The target is a Nudix hydrolase domain-containing protein from an Acidiferrobacteraceae bacterium: MPTPTKIAVVVILESPGYWLMLKRSHPPNQGLYTPVGGKIENGESPHAAAIREVQEEAGLQIEVAHYCGLLVDSSPTDYNWICFVYRASVDYFAPPDCNEGTLTWVPIESLATLPTPVTDPYLYPRVLSGQPFFLNALYSKENDLIELTEEISDTRLFPE

The starting design is a 64-residue minibinder: MKEYEKVFLAAAIEHVNLMLGLKPFTDEEYKKYVLEDPEKGVKYVEEQFKKNGLTEKLKRLFKR

Predicted starting complex, target first:
């Protein structure tokens, strides 16, 4: 019986030199840092979902989020996602309490040391450079990354 | 069109608009071109690829 693929957005909120990151309190990726985000609701555009999730998780009303690219995660387990990645520049604000975990402004130069989903070290440089991307990640039944491809350029990023 | 195919259509539209510097779809355009009449969305993407020579890789996401 196939597990339905989940459709989500993430929104990288950026103030100068910092990204707002969520240390997740719940599965999936519990204990890892991700941008704010969540599942797209029925009838909702990806952009509308991005705006809504920023309000719900960060308490911030934004008018526009900028599309960066797509991440697709495929596995034989229940870890199957299509994720639209957005970026928005915002003024610094003190992070509110968040039911999904702990929000923290993280220096961009520290992102590489942050515990994140395994694909994020490949994703974040592309967001920073503004290069559009379509990352396709394949996982084993143990949820180890088997292969990561950038589909626009047809480039295998992992294994190198 | 199956629901997951509509998701990849939405992604193709976002990529096309981003890569070509075109205006992102509004929520109403999304409903019209992706939810209500996805054939229009496919034609939109195909026309942009034809005019601009984008890679065949993205075209495969939206097989007819």
């Amino acid at each position: 019986m196939p597990t339905p693929t989940k459709i989500a957005v993430v929104v990288i909120l950026e103030s100068p030199g910092y990204w707002l990151m969520l240390k997740r309190s719940h599965p999936p990726n519990q204990g890892l840092y991700t941008p704010v985000g969540g599942k797209i609701e029925n009838g909702e555009s990806p952009h509308a979902a991005a705006i809504r999730e920023v309000q719900e998780e960060a308490g911030l009303q934004i008018e526009v989020a900028h599309y960066c690219g797509l991440l697709v995660d495929s596995s034989p387990t229940d870890y199957n996602w299509i994720c639209f990645v957005y970026r928005a520049s915002v003024d610094y604000f003190a992070p509110p309490d968040c039911n999904e975990g702990t929000l923290t402004w993280v220096p961009i130069e520290s992102l590489a040391t942050l515990p994140t989903p395994v694909t994020d070290p490949y994703l974040y440089p592309r967001v920073l450079s503004g290069q559009p991307f379509f990352l396709n990640a394949l996982y084993s039944k143990e949820n180890d990354l088997i292969e990561l491809t950038e589909e626009i350029s047809d480039t295998r990023l992992f294994p190198e | 069109m199956k629901e997951y195919e509509k998701v990849f259509l939405a992604a193709a539209i976002e990529h096309v608009n981003l890569m070509l510097g075109l205006k992102p779809f509004t929520d109403e355009e999304y409903k019209k071109y992706v939810l209500e009449d996805p054939e229009k969305g496919v034609k939109y993407v195909e026309e942009q690829f034809k005019k601009n020579g984008l890679t065949e890789k993205l075209k495969r996401l939206f097989k007819r």

The site lies mostly on target strands, which expose the nonpolar I7, L70, V72, I82, F84 and F134 along with Y67 and Y86. The binder lays helix 1 across this surface, while helix 2 meets target G43, S45 and P46, and helix 4 reaches target F134, E151, I152 and D154.

All structures and effects on binding described here are computed, not measured. Each round mutates the reference, meaning the best binder so far, and is compared with it.

## Round 1: Y30N+L61F

Binder Y30 rests against target S45 and P46, and binder L61 against target F134. What happens when one position loses a ring and the other gains one?

Result: Predicted affinity decreases sharply. N30 keeps target S45 but loses P46, while F61 still meets target F134. Losing the ring against proline may be costly, though the larger F61 could also contribute.

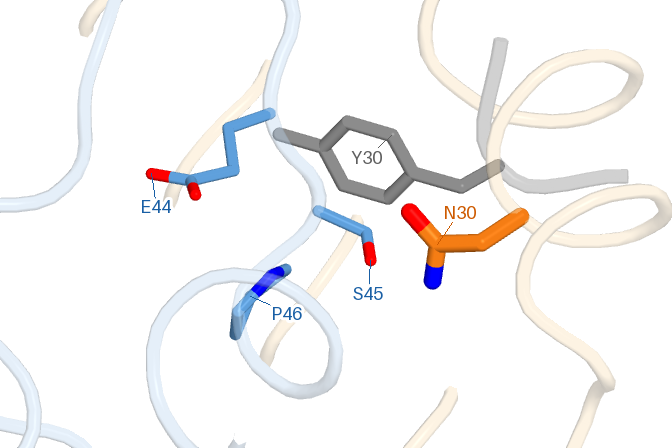
Y30N near target E44, S45 and P46, with the old side chain gray, the new one orange and target residues blue. Dashes in these pictures mark polar contacts in a single prediction; some don't hold up in repeat predictions, and the text doesn't count them.

## Round 2: A11G+K31R

A11 in binder helix 1 sits against target L70 and F84, and K31 in helix 2 grazes target G43. How do glycine and arginine compare?

Result: This variant is predicted to bind far worse. G11 only brushes target Y67 and F84, and R31 finds no lasting partner. Glycine is the likelier cause, since it removes a methyl group from the interface and tends to loosen helices.

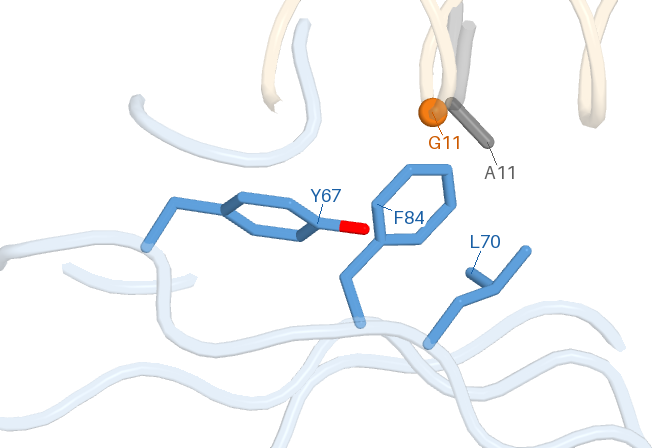
A11G beside target Y67, L70 and F84.

## Round 3: V7A

V7, early in binder helix 1, touches target I7, I82 and F84. What does a smaller side chain do here?

Result: The modelled interface improves, and V7A enters the reference. A7 retains target I7 and I82, although binder E14 loses its hydrogen bond to target Y86. The contacts do not explain the gain, which may reflect alanine's greater preference for helices.

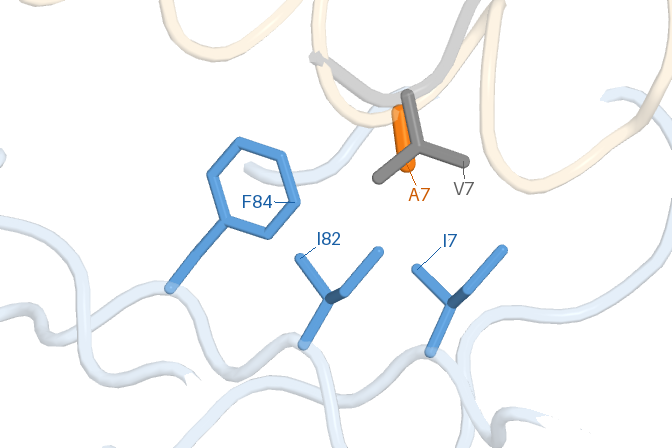
V7A among target I7, I82 and F84.

## Round 4: A10L+L18I

On binder helix 1, A10 touches target F84, and L18 lies against target Y67, C68 and P132. What follows from enlarging the first and moving the branch point of the second?

Result: The modelled interaction gets much weaker. L10 reaches target P46 as well as F84, while I18 loses target C68. Crowding at position 10 or a poorer helical fit for isoleucine could be responsible.

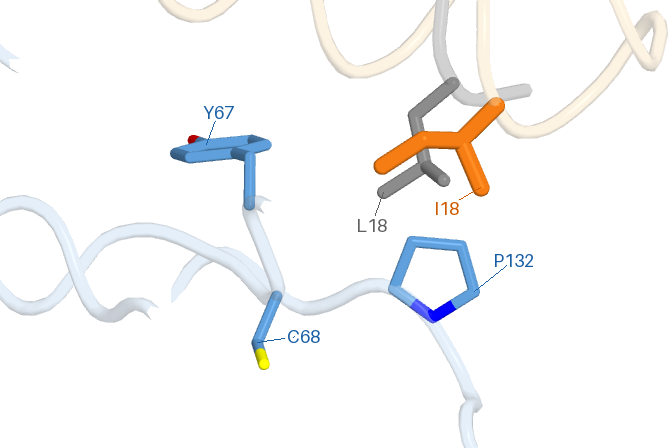
L18I next to target Y67, C68 and P132.

## Round 5: F25I+R60K+K63L

Binder F25 and K63 lie in loops and R60 in helix 4, none in sustained contact with the target. Does changing them matter?

Result: Predicted affinity increases, and all three mutations join the reference. I25 lightly touches target P46, H47 and Y86, while K60 and L63 stay off the interface. Binder E14 regains its hydrogen bond to target Y86 and binder F8 meets target F134, but binder H15 loses its hydrogen bonds to target Y67 and the F133 backbone. I25 may let helix 1 settle differently, though its effect is not isolated.

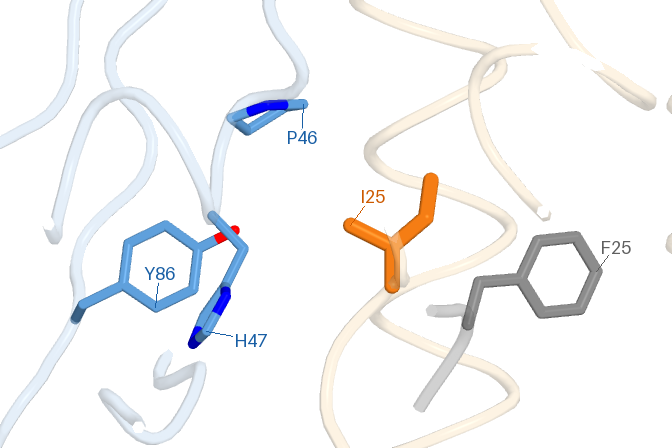
F25I near target P46, H47 and Y86.

## Round 6: M19F

M19 in binder helix 1 now only skims target P132. How does an aromatic ring fare in its place?

Result: Predicted affinity is essentially unchanged, and the reference stands. F19 makes no persistent contact, suggesting that methionine's light touch contributes little.

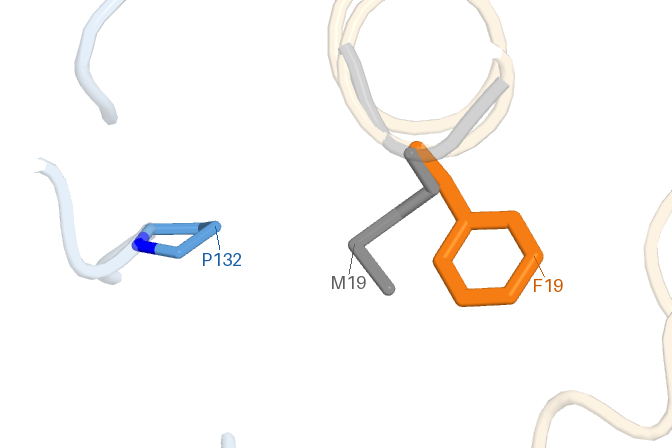
M19F with target P132.

## Round 7: K2E+H15T

Binder K2 is off the interface near the N terminus, while H15 in helix 1 leans on target I152. What do a charge reversal and a smaller polar residue bring?

Result: The modelled interface is about as good as before, so neither is kept. E2 has no target partner, and T15 grazes target Y67 and I152. Added packing by binder L18 and M19 may offset losses that include the salt bridge from binder K57 to target E151.

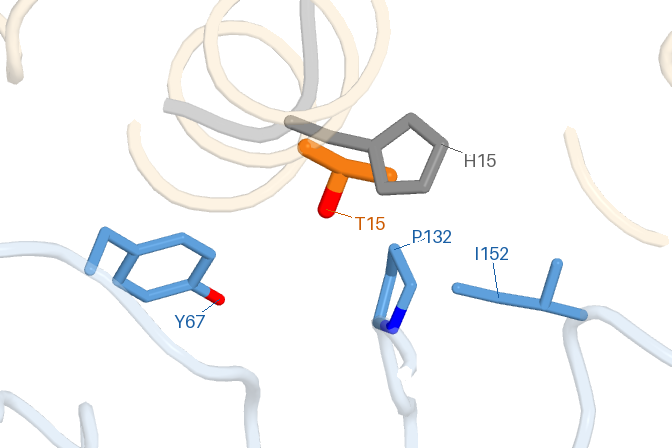
H15T near target Y67, P132 and I152.

## Round 8: H15F+P24W+K57H

Binder H15 touches target I152, the binder's loop residue P24 meets target H47 and V64, and K57 in helix 4 forms salt bridges with target E151 and D154. How does the site respond to three new aromatic side chains?

Result: They are predicted to destabilize the complex greatly. F15 and W24 keep the same partners, while H57 replaces the salt bridges with a hydrogen bond to target E151. Lost charge pairing or the loss of proline's rigidity may contribute, and helix 1 also sheds some packing.

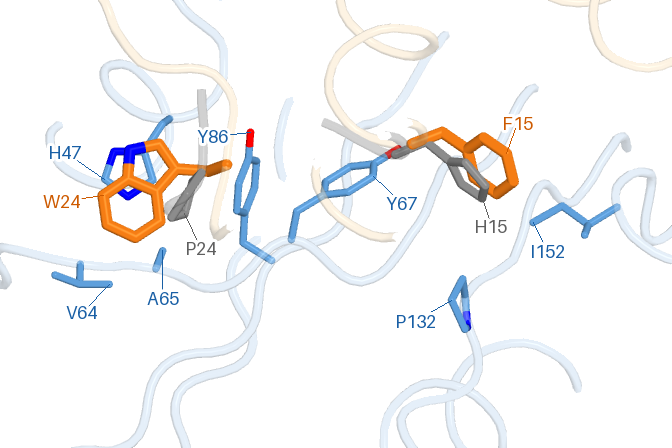
P24W and H15F with target residues including H47, V64, Y67 and I152.

## Round 9: E36D

E36 in binder helix 2 has no regular partner on the target. Does shortening it make a difference?

Result: The variant is predicted to bind about equally well and is not adopted. D36 keeps the charge and stays off the interface, which probably explains the tolerance.

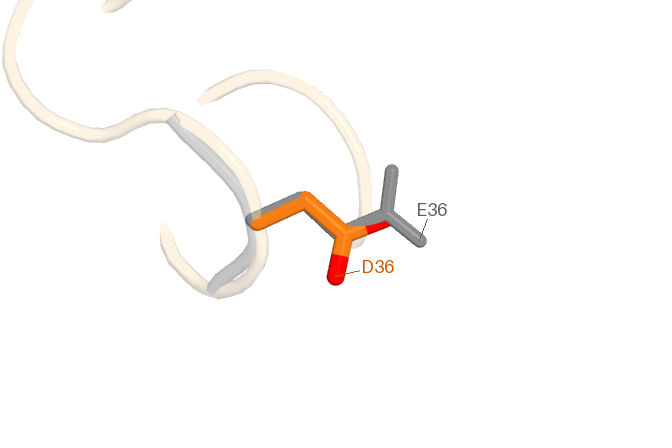
E36D, with no target residue close enough to draw.

## Round 10: H15T

Binder H15 still rests on target I152. What does threonine do without K2E alongside it?

Result: The modelled interaction holds steady, and H15 stays. T15 also contacts target I152, while nearby contacts are both gained and lost. The histidine ring appears dispensable in this reference.

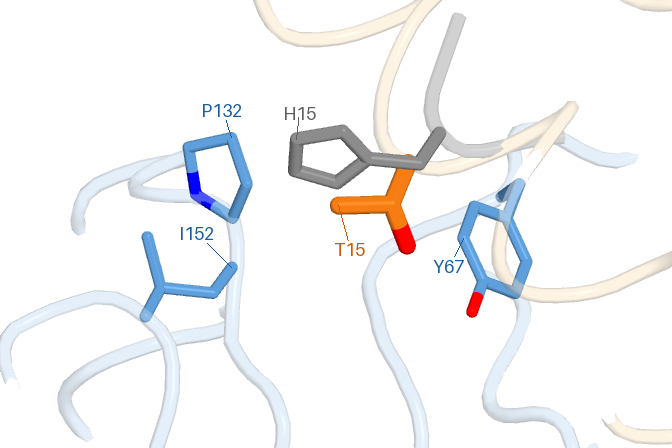
H15T beside target Y67, P132 and I152.

## Round 11: K2E+M19F

Binder K2 lacks a target partner, and binder M19 brushes target P132. What happens when these two familiar mutations are paired?

Result: There is little change in predicted affinity, and the reference remains. Neither new side chain engages the target, consistent with their earlier rounds.

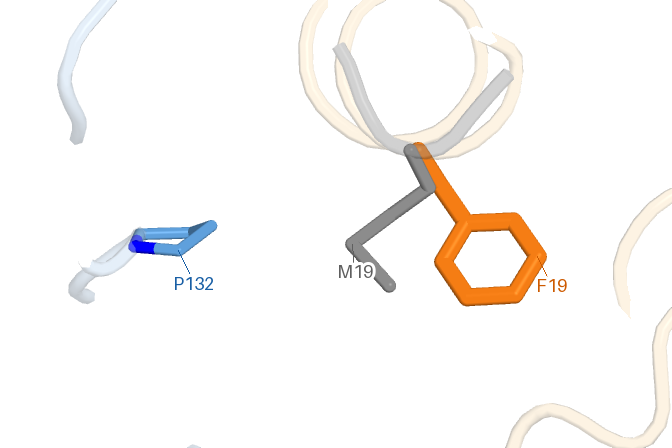
M19F near target P132.

## Round 12: E3S+A11D+L58F

In binder helix 1, E3 grazes target I7 and A11 sits against target L70 and F84. L58 in helix 4 meets target I152. How do serine, aspartate and phenylalanine suit these places?

Result: The modelled interface deteriorates. S3 loses its light contact, F58 keeps target I152, and D11 retains its neighbors while adding a hydrogen bond to target Y67. That bond may not repay the cost of placing a charge among nonpolar groups. Binder K57 also loses its salt bridge to target D154.

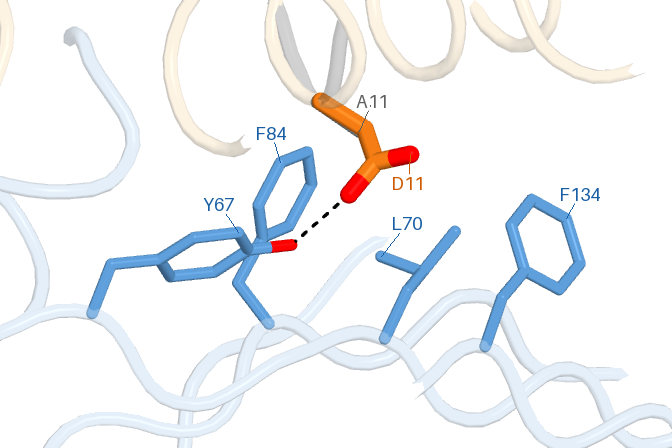
A11D among target Y67, L70, F84 and F134.

## Round 13: A11P+P24I+L35Q

Binder A11 faces target L70 and F84, binder P24 touches target H47 and V64, and L35 in helix 2 covers target G43. What comes of adding one proline, removing another and making position 35 polar?

Result: The design is predicted to bind far worse. It cannot be placed reliably on the target, so its contacts are unknown. P11 is a plausible cause, because proline lacks the backbone NH that a mid-helix hydrogen bond requires.

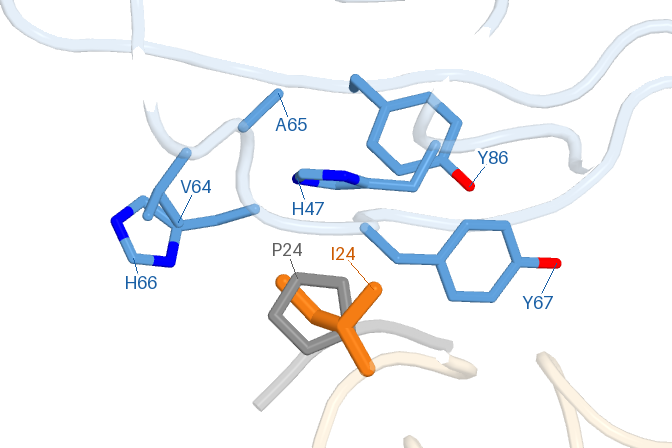
P24I with target residues including H47, V64 and Y86.

## Round 14: V16I+M19F

V16 in binder helix 1 makes no lasting target contact, and binder M19 skims target P132. What does an extra carbon at position 16 do alongside F19?

Result: The pair is predicted to stabilize the complex, and both enter the reference. Neither residue engages the target, and binder K57 loses its salt bridge to target E151, so the contacts offer no explanation. Since M19F alone is neutral, I16 seems to matter, by itself or with F19, perhaps through packing within the binder.

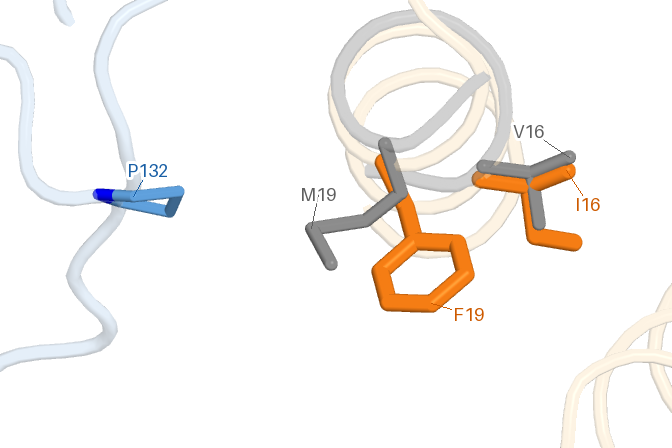
V16I and M19F with target P132.

## Round 15: A7L+E14D+R64E

Binder A7 now touches target I7, I82 and F84. Binder E14 lies against target Y67 and hydrogen-bonds to Y86, and the binder's terminal R64 grazes target N136. What do a larger hydrophobe, a shorter acid and a reversed charge do together?

Result: Predicted affinity decreases steeply. L7 gains target I40 and P46 but loses I82, D14 no longer reaches target Y86, and E64 has no partner. Leucine may displace helix 1, and aspartate is probably too short for the hydrogen bond.

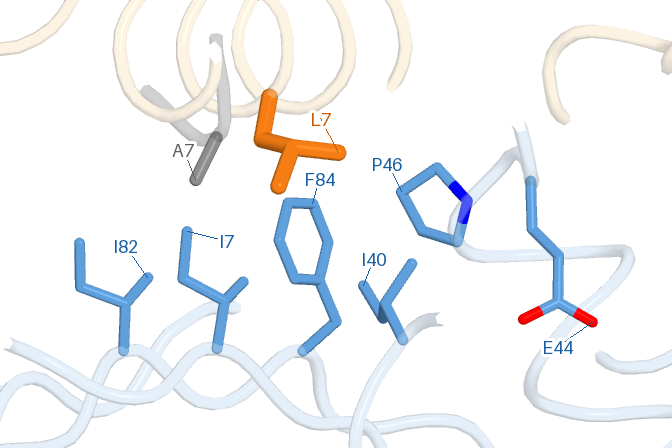
A7L with target residues including I7, I40, P46, I82 and F84.

## Round 16: R64Q

Binder R64 has only its glancing contact with target N136. Does removing its charge matter?

Result: The modelled interaction is about as strong as before, and R64 stays. Q64 loses the contact, which suggests that this end of the chain contributes little.

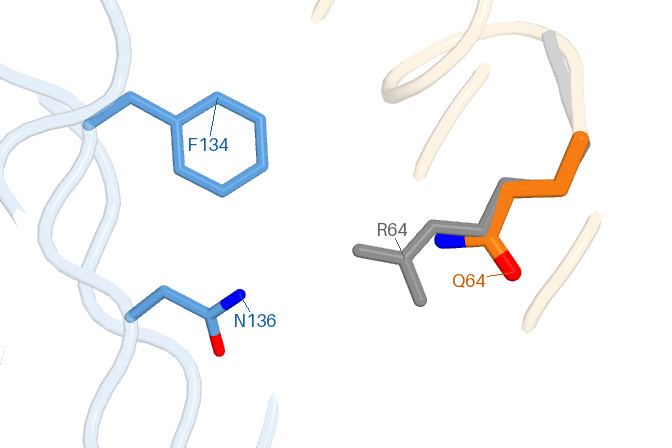
R64Q near target F134 and N136.

## Round 17: H15N+R64K

Binder H15 contacts target I152, and binder R64 brushes target N136. How do two fairly conservative mutations fare?

Result: The variant is predicted to bind worse and is set aside. N15 only grazes target Y67 and I152, and K64 has no partner. The tolerance for R64Q points toward N15, but T15 makes similarly light contacts in round 7 without penalty, so the cause is uncertain.

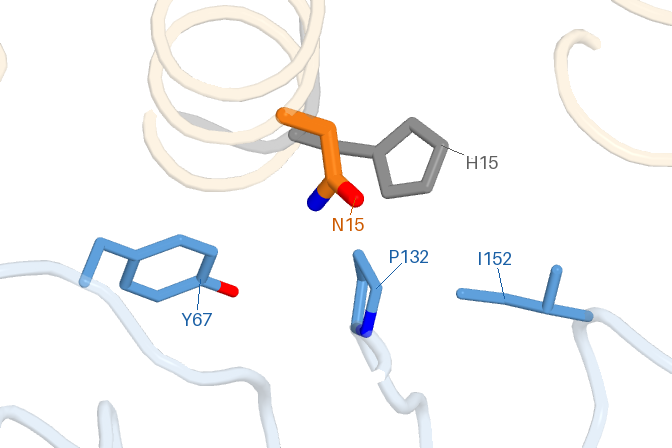
H15N beside target Y67, P132 and I152.

## The final design

The best design carries V7A+V16I+M19F+F25I+R60K+K63L: MKEYEKAFLAAAIEHINLFLGLKPITDEEYKKYVLEDPEKGVKYVEEQFKKNGLTEKLKKLFLR

It is predicted to bind far better than the starting design, and its interface is modelled with confidence.

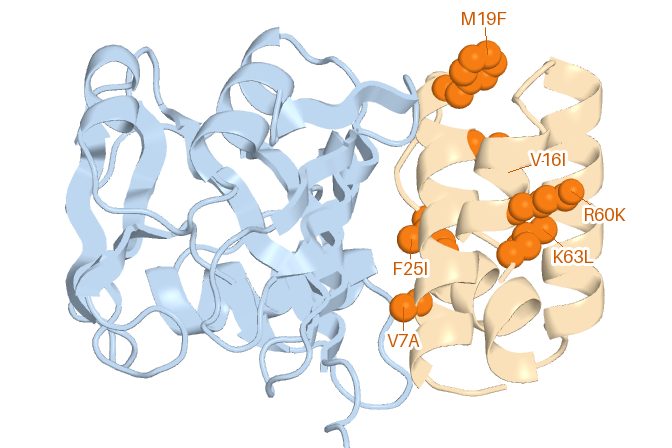
The final complex, with the target pale blue, the binder pale orange and side chains that differ from the start as orange spheres.

## What this target wants from a binder

The predictions favor a helix with small side chains facing target I7, L70, I82 and F84, namely alanine at binder positions 7, 10 and 11. Larger hydrophobes flank them, with binder F8 on target L70, V72 and I82, and binder L18 on target Y67 and P132. Glutamate at binder position 14 is long enough to hydrogen-bond to target Y86, while position 15 accepts histidine or threonine beside target I152.

On one side of this helix, the favored design keeps binder P24 against target H47 and V64, and uses binder D27, Y30 and L35 to cover the target from G43 to P46. On the other, the binder's nonpolar L58, L61 and F62 cover target I152 and F134, and its positive K57 pairs with target D154. Positions with little direct contact, such as binder 16 and 25, also deserve attention, since both become isoleucine in rounds where predicted affinity increases.

The predictions disfavor variants with glycine, proline or aspartate at binder position 11, leucine at 7 or 10, or a shorter acid at 14, as well as those replacing L18, P24, Y30 or K57. Each of these warnings comes from combined mutations, so the individual costs remain inferences.